Engineer: The target is a bacterial B3/B4 tRNA-binding domain-containing protein: MDFFVNEAGDTAKCSIGILVMENIQSVSSEDKLMLVKQEFEDTIRSKYGQATRGELKALHPMDAYVSYYKKFGYTYHVLPQLESVIKGKTIPSGLPLVEAMFMAELKNMLLTASHDLDKIKAPLSLKISTGSESFTTLNGHNVKTIPCDIMIADQEAVISTILRGPDMRTAITEHTTRVIYTVYAPFGVEEQLVCEHLRDIESYVRILSEESVACLNQFIK

The starting design is an 85-residue minibinder: MTFDINAYIFTDEGEEYLYVKIRSSGGYVAFLVFKIKDDGSLKVDAAPFYSPGEVEVKMLNDDGEFRVTINGEPFEITADIGFSD

Co-folded model of the target and the binder:
């Protein structure tokens, strides 16, 4: 039995990237990632400091996610996050495993979610939501999915959707030692970009926890 | 616990939006995007949120002032001007 099943098939028009990192030791501090983060923020400002919003929206692969979100009347939040860093704000401090994801998202513009693997009831499945599914998001609110949105569920419940984000049940905590990162790759987002993105996340996690190991790294069409 | 709250108003295809970033001293982070409707109400547009907690946002006036309530505790902020199209 596979760990991840695409139950939607070609209808979803979305591939998935998966990275599992295990043997994560108690991550001590943002200090280990702080210099990498500062250099990356400077790189963003150098690269995009003259960009207009229209130019940022048109970047590949930003444009694929902006287009997906726009079909539902929503804003791809990575765009305003990137804009805030360009204007001089920092990538947010937080839980280190989540911070690694934020850095990769801003670098590669690929929509990513993170979950505590010990709280997931495998297998995971990709589905098209009907709008009748409900789950509790990270802010504690019980919400319904949005019809025709793409979601990932475990055996118990929805764990994320593109438009609603990740669930509370599987949330990363300071005690997480096994993490899964999932990347939504809608039509137009190439496998190579996903693979490079997962490699970036792995490298950031290894900076945080030198003994951590990648136990799964997949692109699933 | 203390909170660092940043907010930006931006426009996209003639519509106004509010981006709110919340960072706490305890390591909590929230990102919220709202569409600012013509009547001044806010509609959630995206909310990737990485700590449990209740966050409500209300526009106070047309001068870019908002109230952000975190677990019942209110904060008044002035939004910066973000990017426009």
């Amino acid at each position: 039995m596979d760990f991840f099943v695409n139950e939607a098939g070609d209808t979803a028009k979305c591939s998935i990237g998966i990275l599992v990192m295990e043997n994560i030791q108690s991550v001590s501090s943002e200090d280990k990632l702080m210099l990498v983060k500062q250099e990356f923020e400077d790189t963003i400002r150098s690269k995009y400091g003259q960009a207009t919003r229209g130019e940022l929206k048109a970047l590949h692969p930003m444009d694929a996610y902006v287009s997906y979100y726009k079909k539902f009347g929503y804003t791809y939040h990575v765009l305003p996050q990137l804009e805030s860093v360009i204007k001089g704000k920092t990538i947010p401090s937080g839980l280190p495993l989540v911070e690694a994801m934020f850095m990769a998202e801003l670098k590669n513009m690929l929509l990513t979610a993170s979950h505590d693997l010990d709280k997931i009831k495998a297998p995971l499945s990709l589905k098209i939501s009907t709008g009748s599914e409900s789950f509790t998001t990270l802010n504690g609110h019980n919400v319904k999915t949005i019809p025709c949105d793409i979601m990932i569920a475990d055996q118990e419940a929805v764990i994320s959707t593109i438009l609603r984000g990740p669930d509370m049940r599987t949330a990363i905590t300071e005690h997480t030692t096994r993490v899964i990162y999932t990347v939504y790759a809608p039509f137009g987002v190439e496998e190579q970009l996903v693979c490079e993105h997962l490699r970036d996340i792995e490298s950031y996690v290894r900076i945080l926890s030198e003994e951590s190991v990648a136990c799964l790294n997949q692109f699933i069409k | 616990m203390t909170f660092d709250i940043n907010a930006y108003i931006f426009t996209d295809e003639g519509e106004e939006y509010l981006y709110v970033k919340i960072r706490s001293s305890g390591g909590y982070v929230a990102f919220l995007v709202f569409k600012i409707k013509d009547d001044g109400s806010l509609k959630v547009d995206a909310a990737p949120f990485y700590s449990p907690g209740e966050v409500e946002v209300k526009m106070l006036n047309d001068d870019g002032e908002f109230r952000v309530t975190i677990n019942g505790e209110p904060f008044e902020i002035t939004a910066d001007i973000g990017f426009s199209d």

Where do they meet?

Analyst: The binder's strands and loops cover a target helix bearing P80, Q81 and S84, loops around T75 and P92, and a hydrophobic patch around F102. The target's R53, K57 and K70 add positive charge. All structures and outcomes here are computed predictions, plausible but unverified by measurement.

Engineer: Take V to Y at position 29. This binder valine, on strand 3, rests against the target's P92 and F102. Can the variant out-bind the starting design?

Analyst: No, it is predicted to tie, so valine stays. Tyrosine also reaches the target's V98, and binder R23 gains a hydrogen bond to the target's S93 backbone, but these additions bring no evident benefit.

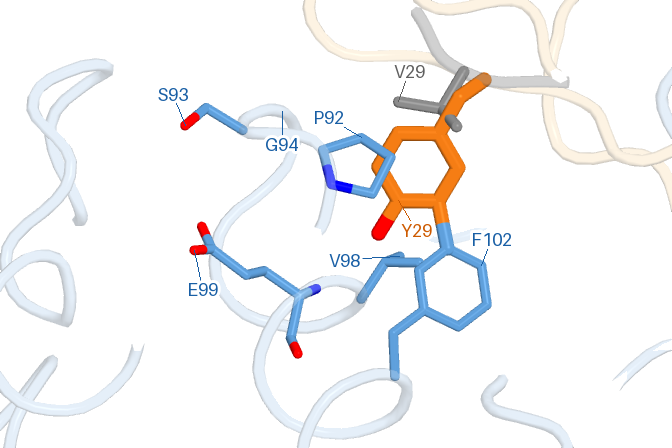
V to Y at position 29, with the old side chain gray, the new one orange, and target residues including P92, V98 and F102 blue. Each close-up shows one of several predicted models, with close polar atoms joined by dashes; the discussion ignores those that don't recur across predictions.

Engineer: Binder Y19, on strand 2, touches the target's P80 and Q81. Would Y to F at position 19 improve our hit?

Analyst: Yes, a large predicted improvement, and this becomes the working design. Phenylalanine keeps those contacts and adds the target's S84. Without a hydroxyl to accommodate, the ring probably settles better against the helix.

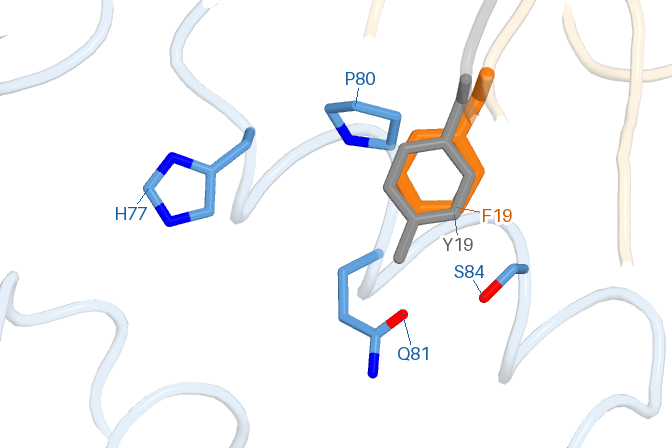
Y to F at position 19, beside the target's H77, P80, Q81 and S84.

Engineer: That ring now lies across the target's P80, Q81 and S84. Does F to S at position 19 hurt binding?

Analyst: Yes, it badly hurts predicted binding, so phenylalanine stays. Serine only grazes P80, and is probably too small and polar to cover the surface that either aromatic residue reaches.

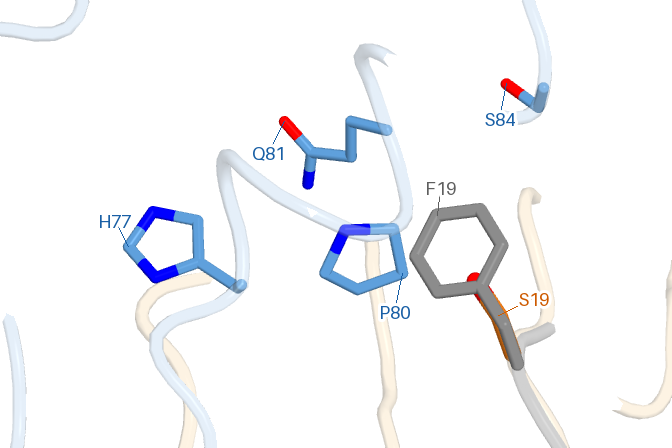
F to S at position 19, beside the target's H77, P80, Q81 and S84.

Engineer: Binder F83, in a loop, nestles among the target's R53, E83, I86 and K87. Which way does F to Q at position 83 shift affinity?

Analyst: Downward; predicted affinity drops sharply, and we keep phenylalanine. The variant cannot be placed reliably on the target, so its contacts are unknown. The ring may be an anchor, covering I86 and the hydrocarbon stems of the charged residues as glutamine cannot.

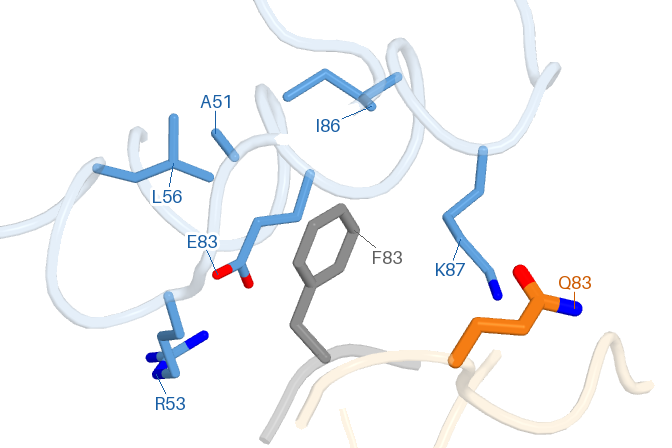
F to Q at position 83, overlaid on the earlier design's pose, with the target's R53, E83, I86 and K87.

Engineer: Binder R23, on strand 2, leans on the target's S93. Is the variant with R to Q at position 23 stronger or weaker than the working design?

Analyst: Weaker, by prediction, so arginine stays. Glutamine touches the target's P92 and S93 and hydrogen-bonds to the S93 backbone. That looks like a gain, so the contacts don't explain the decline.

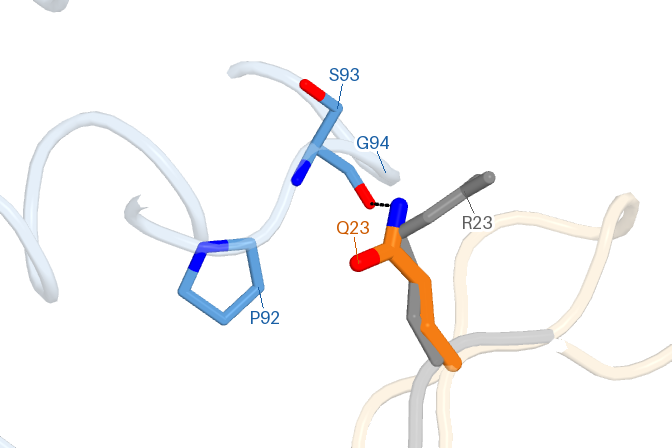
R to Q at position 23, near the target's P92, S93 and G94.

Engineer: Back to binder V29, against the target's P92 and F102. Can V to I at position 29 out-bind the working design?

Analyst: No, it is predicted to fall short, and valine remains. Isoleucine adds contact with the target's G94, and binder F49 meets target L138. However, the backbones of binder G27 and I81 lose their hydrogen bonds to target L95 and K87. Since the larger tyrosine is tolerated, shape may matter more than size, with isoleucine perhaps shifting how the binder sits.

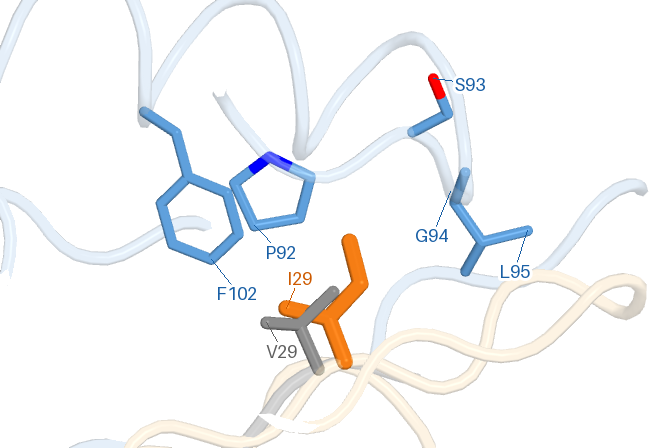
V to I at position 29, with the target's P92, G94, L95 and F102.

Engineer: Binder E13, in a loop, forms a salt bridge with the target's K70. Would E to Q at position 13 improve our hit?

Analyst: No, a large predicted setback, so glutamate is retained. No trustworthy bound arrangement emerges for this variant. Glutamine has nearly the same shape but no charge, which suggests that attraction to the target's lysines matters here.

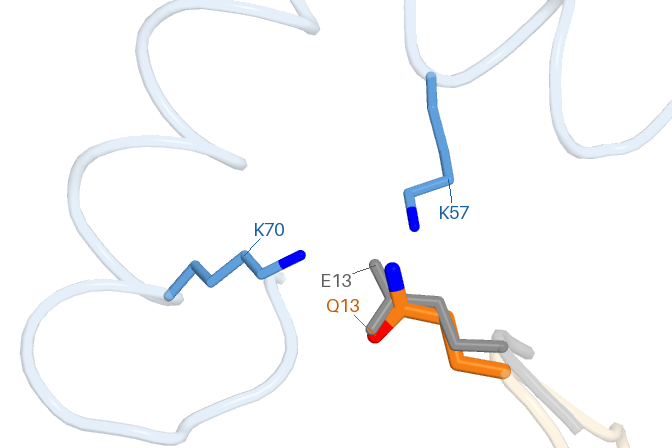
E to Q at position 13, with the target's K57 and K70.

Engineer: Binder S51, also in a loop, touches the target's N139. Does S to G at position 51 hurt binding?

Analyst: No, it helps predicted binding and joins the working design. Glycine merely brushes the target's L138. Binder Y50 gains a hydrogen bond to target H77, while binder G27 loses its backbone bond to target L95. Glycine's flexibility may let the loop sit more comfortably.

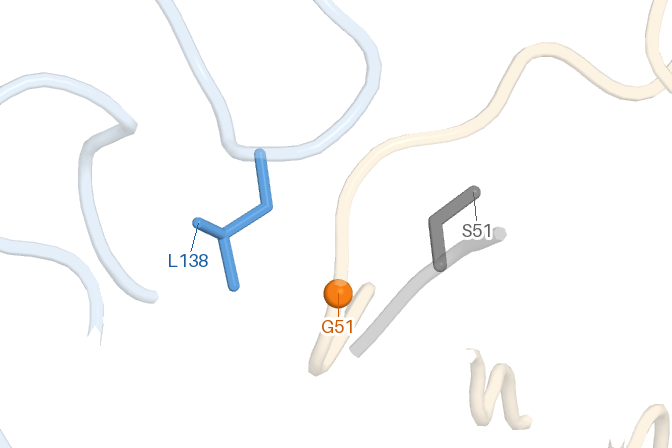
S to G at position 51, with the old binder overlaid on the new pose near the target's L138.

Engineer: Binder D45, on strand 4, touches the target's Y74 and hydrogen-bonds to both the backbone and side chain of T75. Which way does D to T at position 45 shift affinity?

Analyst: Upward; affinity is expected to rise, and threonine is carried forward. It keeps the Y74 contact, the backbone pairing and a bond to the T75 side chain. Aspartate's extra bond to the T75 backbone goes, as does binder Y50's bond to target H77. Threonine favors strands and avoids holding a charge against this loop, either of which could help.

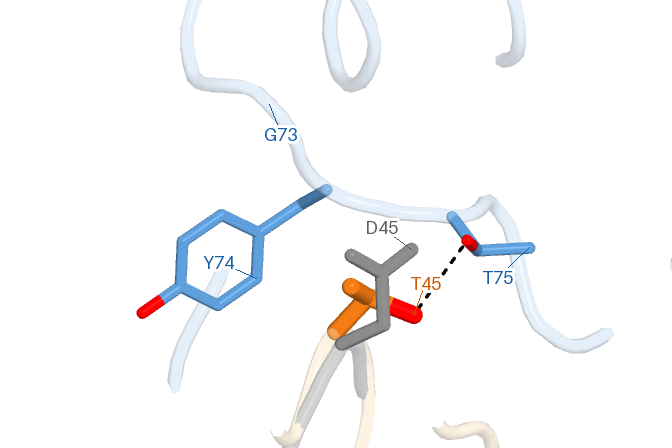
D to T at position 45, alongside the target's G73, Y74 and T75.

Engineer: Binder Y8, on strand 1, contacts the target's P80 and S84, and hydrogen-bonds to its E83 and the P80 backbone. Does Y to H at position 8 make a stronger or weaker binder?

Analyst: Stronger, as modelled, so the working design takes histidine. It still contacts P80 and S84, without those hydrogen bonds. Binder F10 now reaches P80, while binder F83 loses touch with target R53. A smaller ring may fit the helix more easily, though the contacts alone don't settle it.

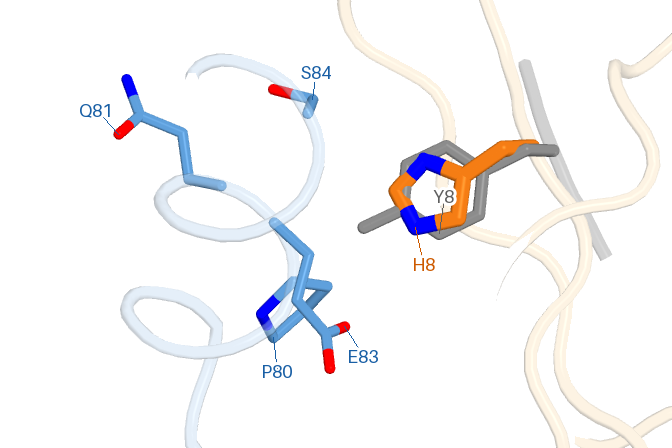
Y to H at position 8, with the target's P80, Q81, E83 and S84.

Engineer: Binder G53, in a loop, only skims the target's N139. Would G to L at position 53 improve our hit?

Analyst: Yes, a predicted improvement, and we keep it. Leucine still hardly reaches N139, although binder F83 regains its contact with target R53. The benefit may be indirect, perhaps through the loop's shape.

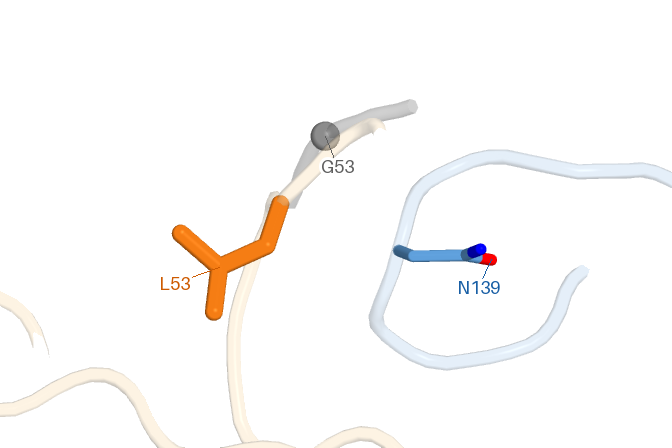
G to L at position 53, near the target's N139.

Engineer: Its binder neighbor E54 lies against the target's H141 and hydrogen-bonds to it. Does E to S at position 54 hurt binding?

Analyst: No, predicted binding is essentially unchanged, and glutamate stays. Serine makes no lasting target contact, while binder D85 gains a salt bridge with target K57. Either the H141 contact contributes little or the new bridge offsets its loss.

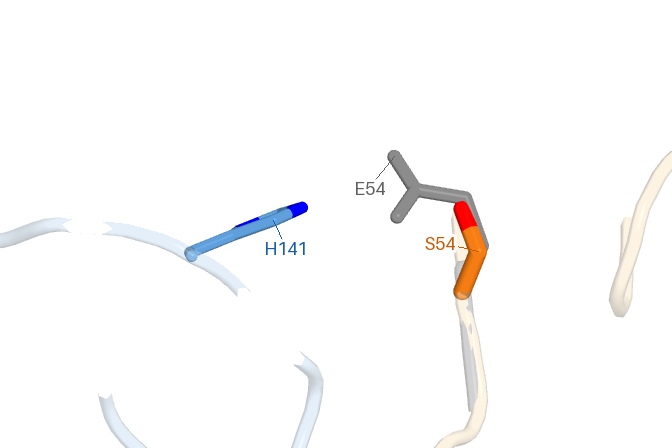
E to S at position 54, near the target's H141.

Engineer: Binder R23 now touches the target's P92 and S93 and hydrogen-bonds to the S93 backbone. In this setting, which way does R to Q at position 23 shift affinity?

Analyst: Neither way; computed affinity is about the same, so arginine remains. Glutamine keeps the P92 contact and the backbone bond. Binder D85 gains a salt bridge with target K57, while binder K21 loses hydrogen bonds to target Q81 and S84. This edit's cost apparently depends on the surrounding design.

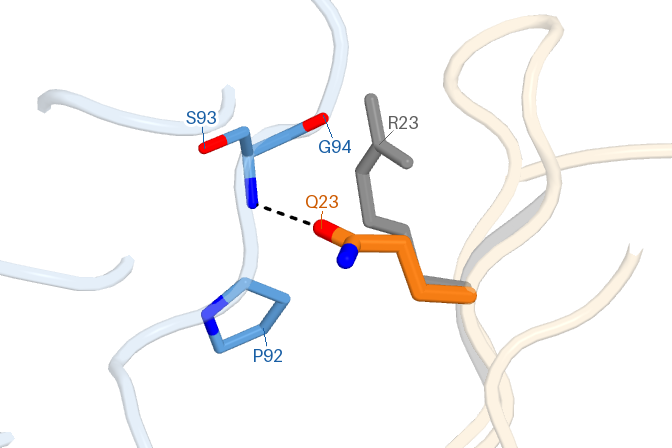
R to Q at position 23, beside the target's P92, S93 and G94.

Engineer: Binder G26 sits in a loop with no consistent target contact. Is the variant with G to Y at position 26 stronger or weaker?

Analyst: Neither, it is predicted to be about on par, and glycine stays. Tyrosine just brushes the target's L95, probably burying too little surface to matter.

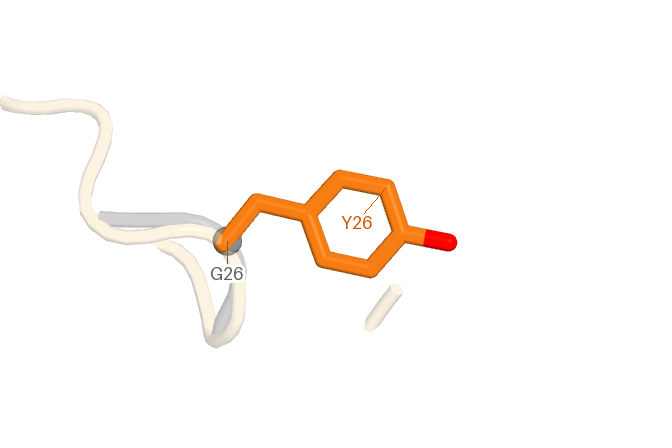
G to Y at position 26, with no target residue close enough to be drawn.

Engineer: Binder T45 touches the target's Y74, pairs with the T75 backbone and hydrogen-bonds to that residue's side chain. Can T to V at position 45 out-bind the working design?

Analyst: No, the prediction is a tie, so threonine stays. Valine keeps only the backbone pairing, while binder F83 picks up target L56. The hydroxyl therefore seems dispensable. What threonine and valine share, unlike aspartate, is a neutral, beta-branched side chain suited to a strand.

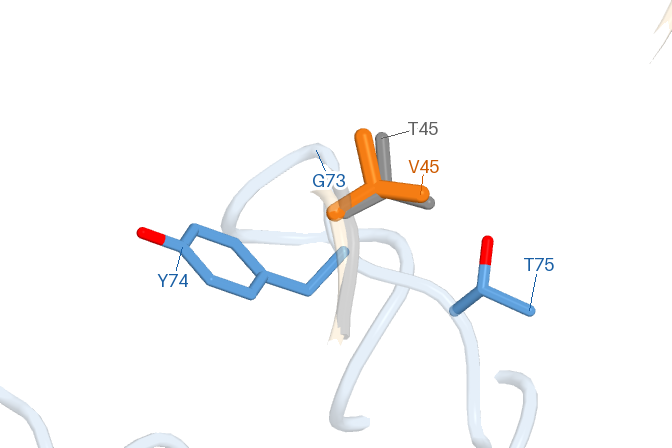
T to V at position 45, alongside the target's G73, Y74 and T75.

Engineer: Which design comes out best overall?

Analyst: The one combining Y to H at position 8, Y to F at 19, D to T at 45, S to G at 51 and G to L at 53. It is predicted to bind far better than the start, with a confidently modelled interface.

Its sequence is: MTFDINAHIFTDEGEEYLFVKIRSSGGYVAFLVFKIKDDGSLKVTAAPFYGPLEVEVKMLNDDGEFRVTINGEPFEITADIGFSD

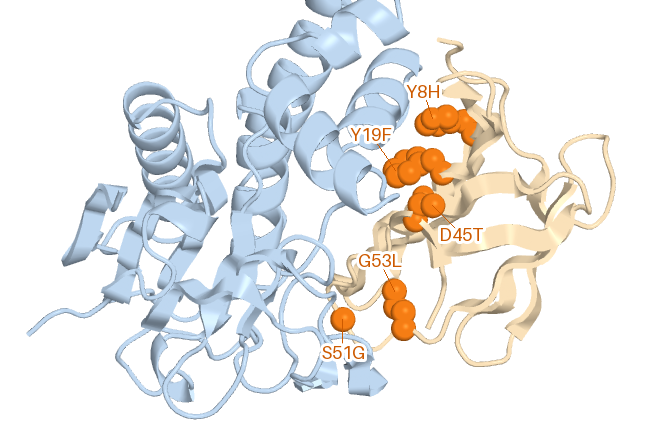
The whole final complex, with the target pale blue, the binder pale orange and side chains that differ from the start as orange spheres.

Engineer: So what does this target want from a binder?

Analyst: The predictions most strongly favor phenylalanine at binder position 19 against the target's P80 helix, phenylalanine at 83 beside target I86, and a negative charge at 13 facing target K57 and K70. Binder F31 and Y50 cover the patch around target F102, and binder D12 pairs with target R53 and K57, though no variant tests them.

Elsewhere on the binder, they favor histidine over tyrosine at 8, a neutral beta-branched residue at 45, glycine at 51 and leucine at 53. Valine or tyrosine serves at 29, arginine is the safer choice at 23, and the edits at 26 and 54 make little difference. They argue against isoleucine at 29 and, above all, against removing the charge at 13 or trading the rings at 19 and 83 for smaller polar side chains.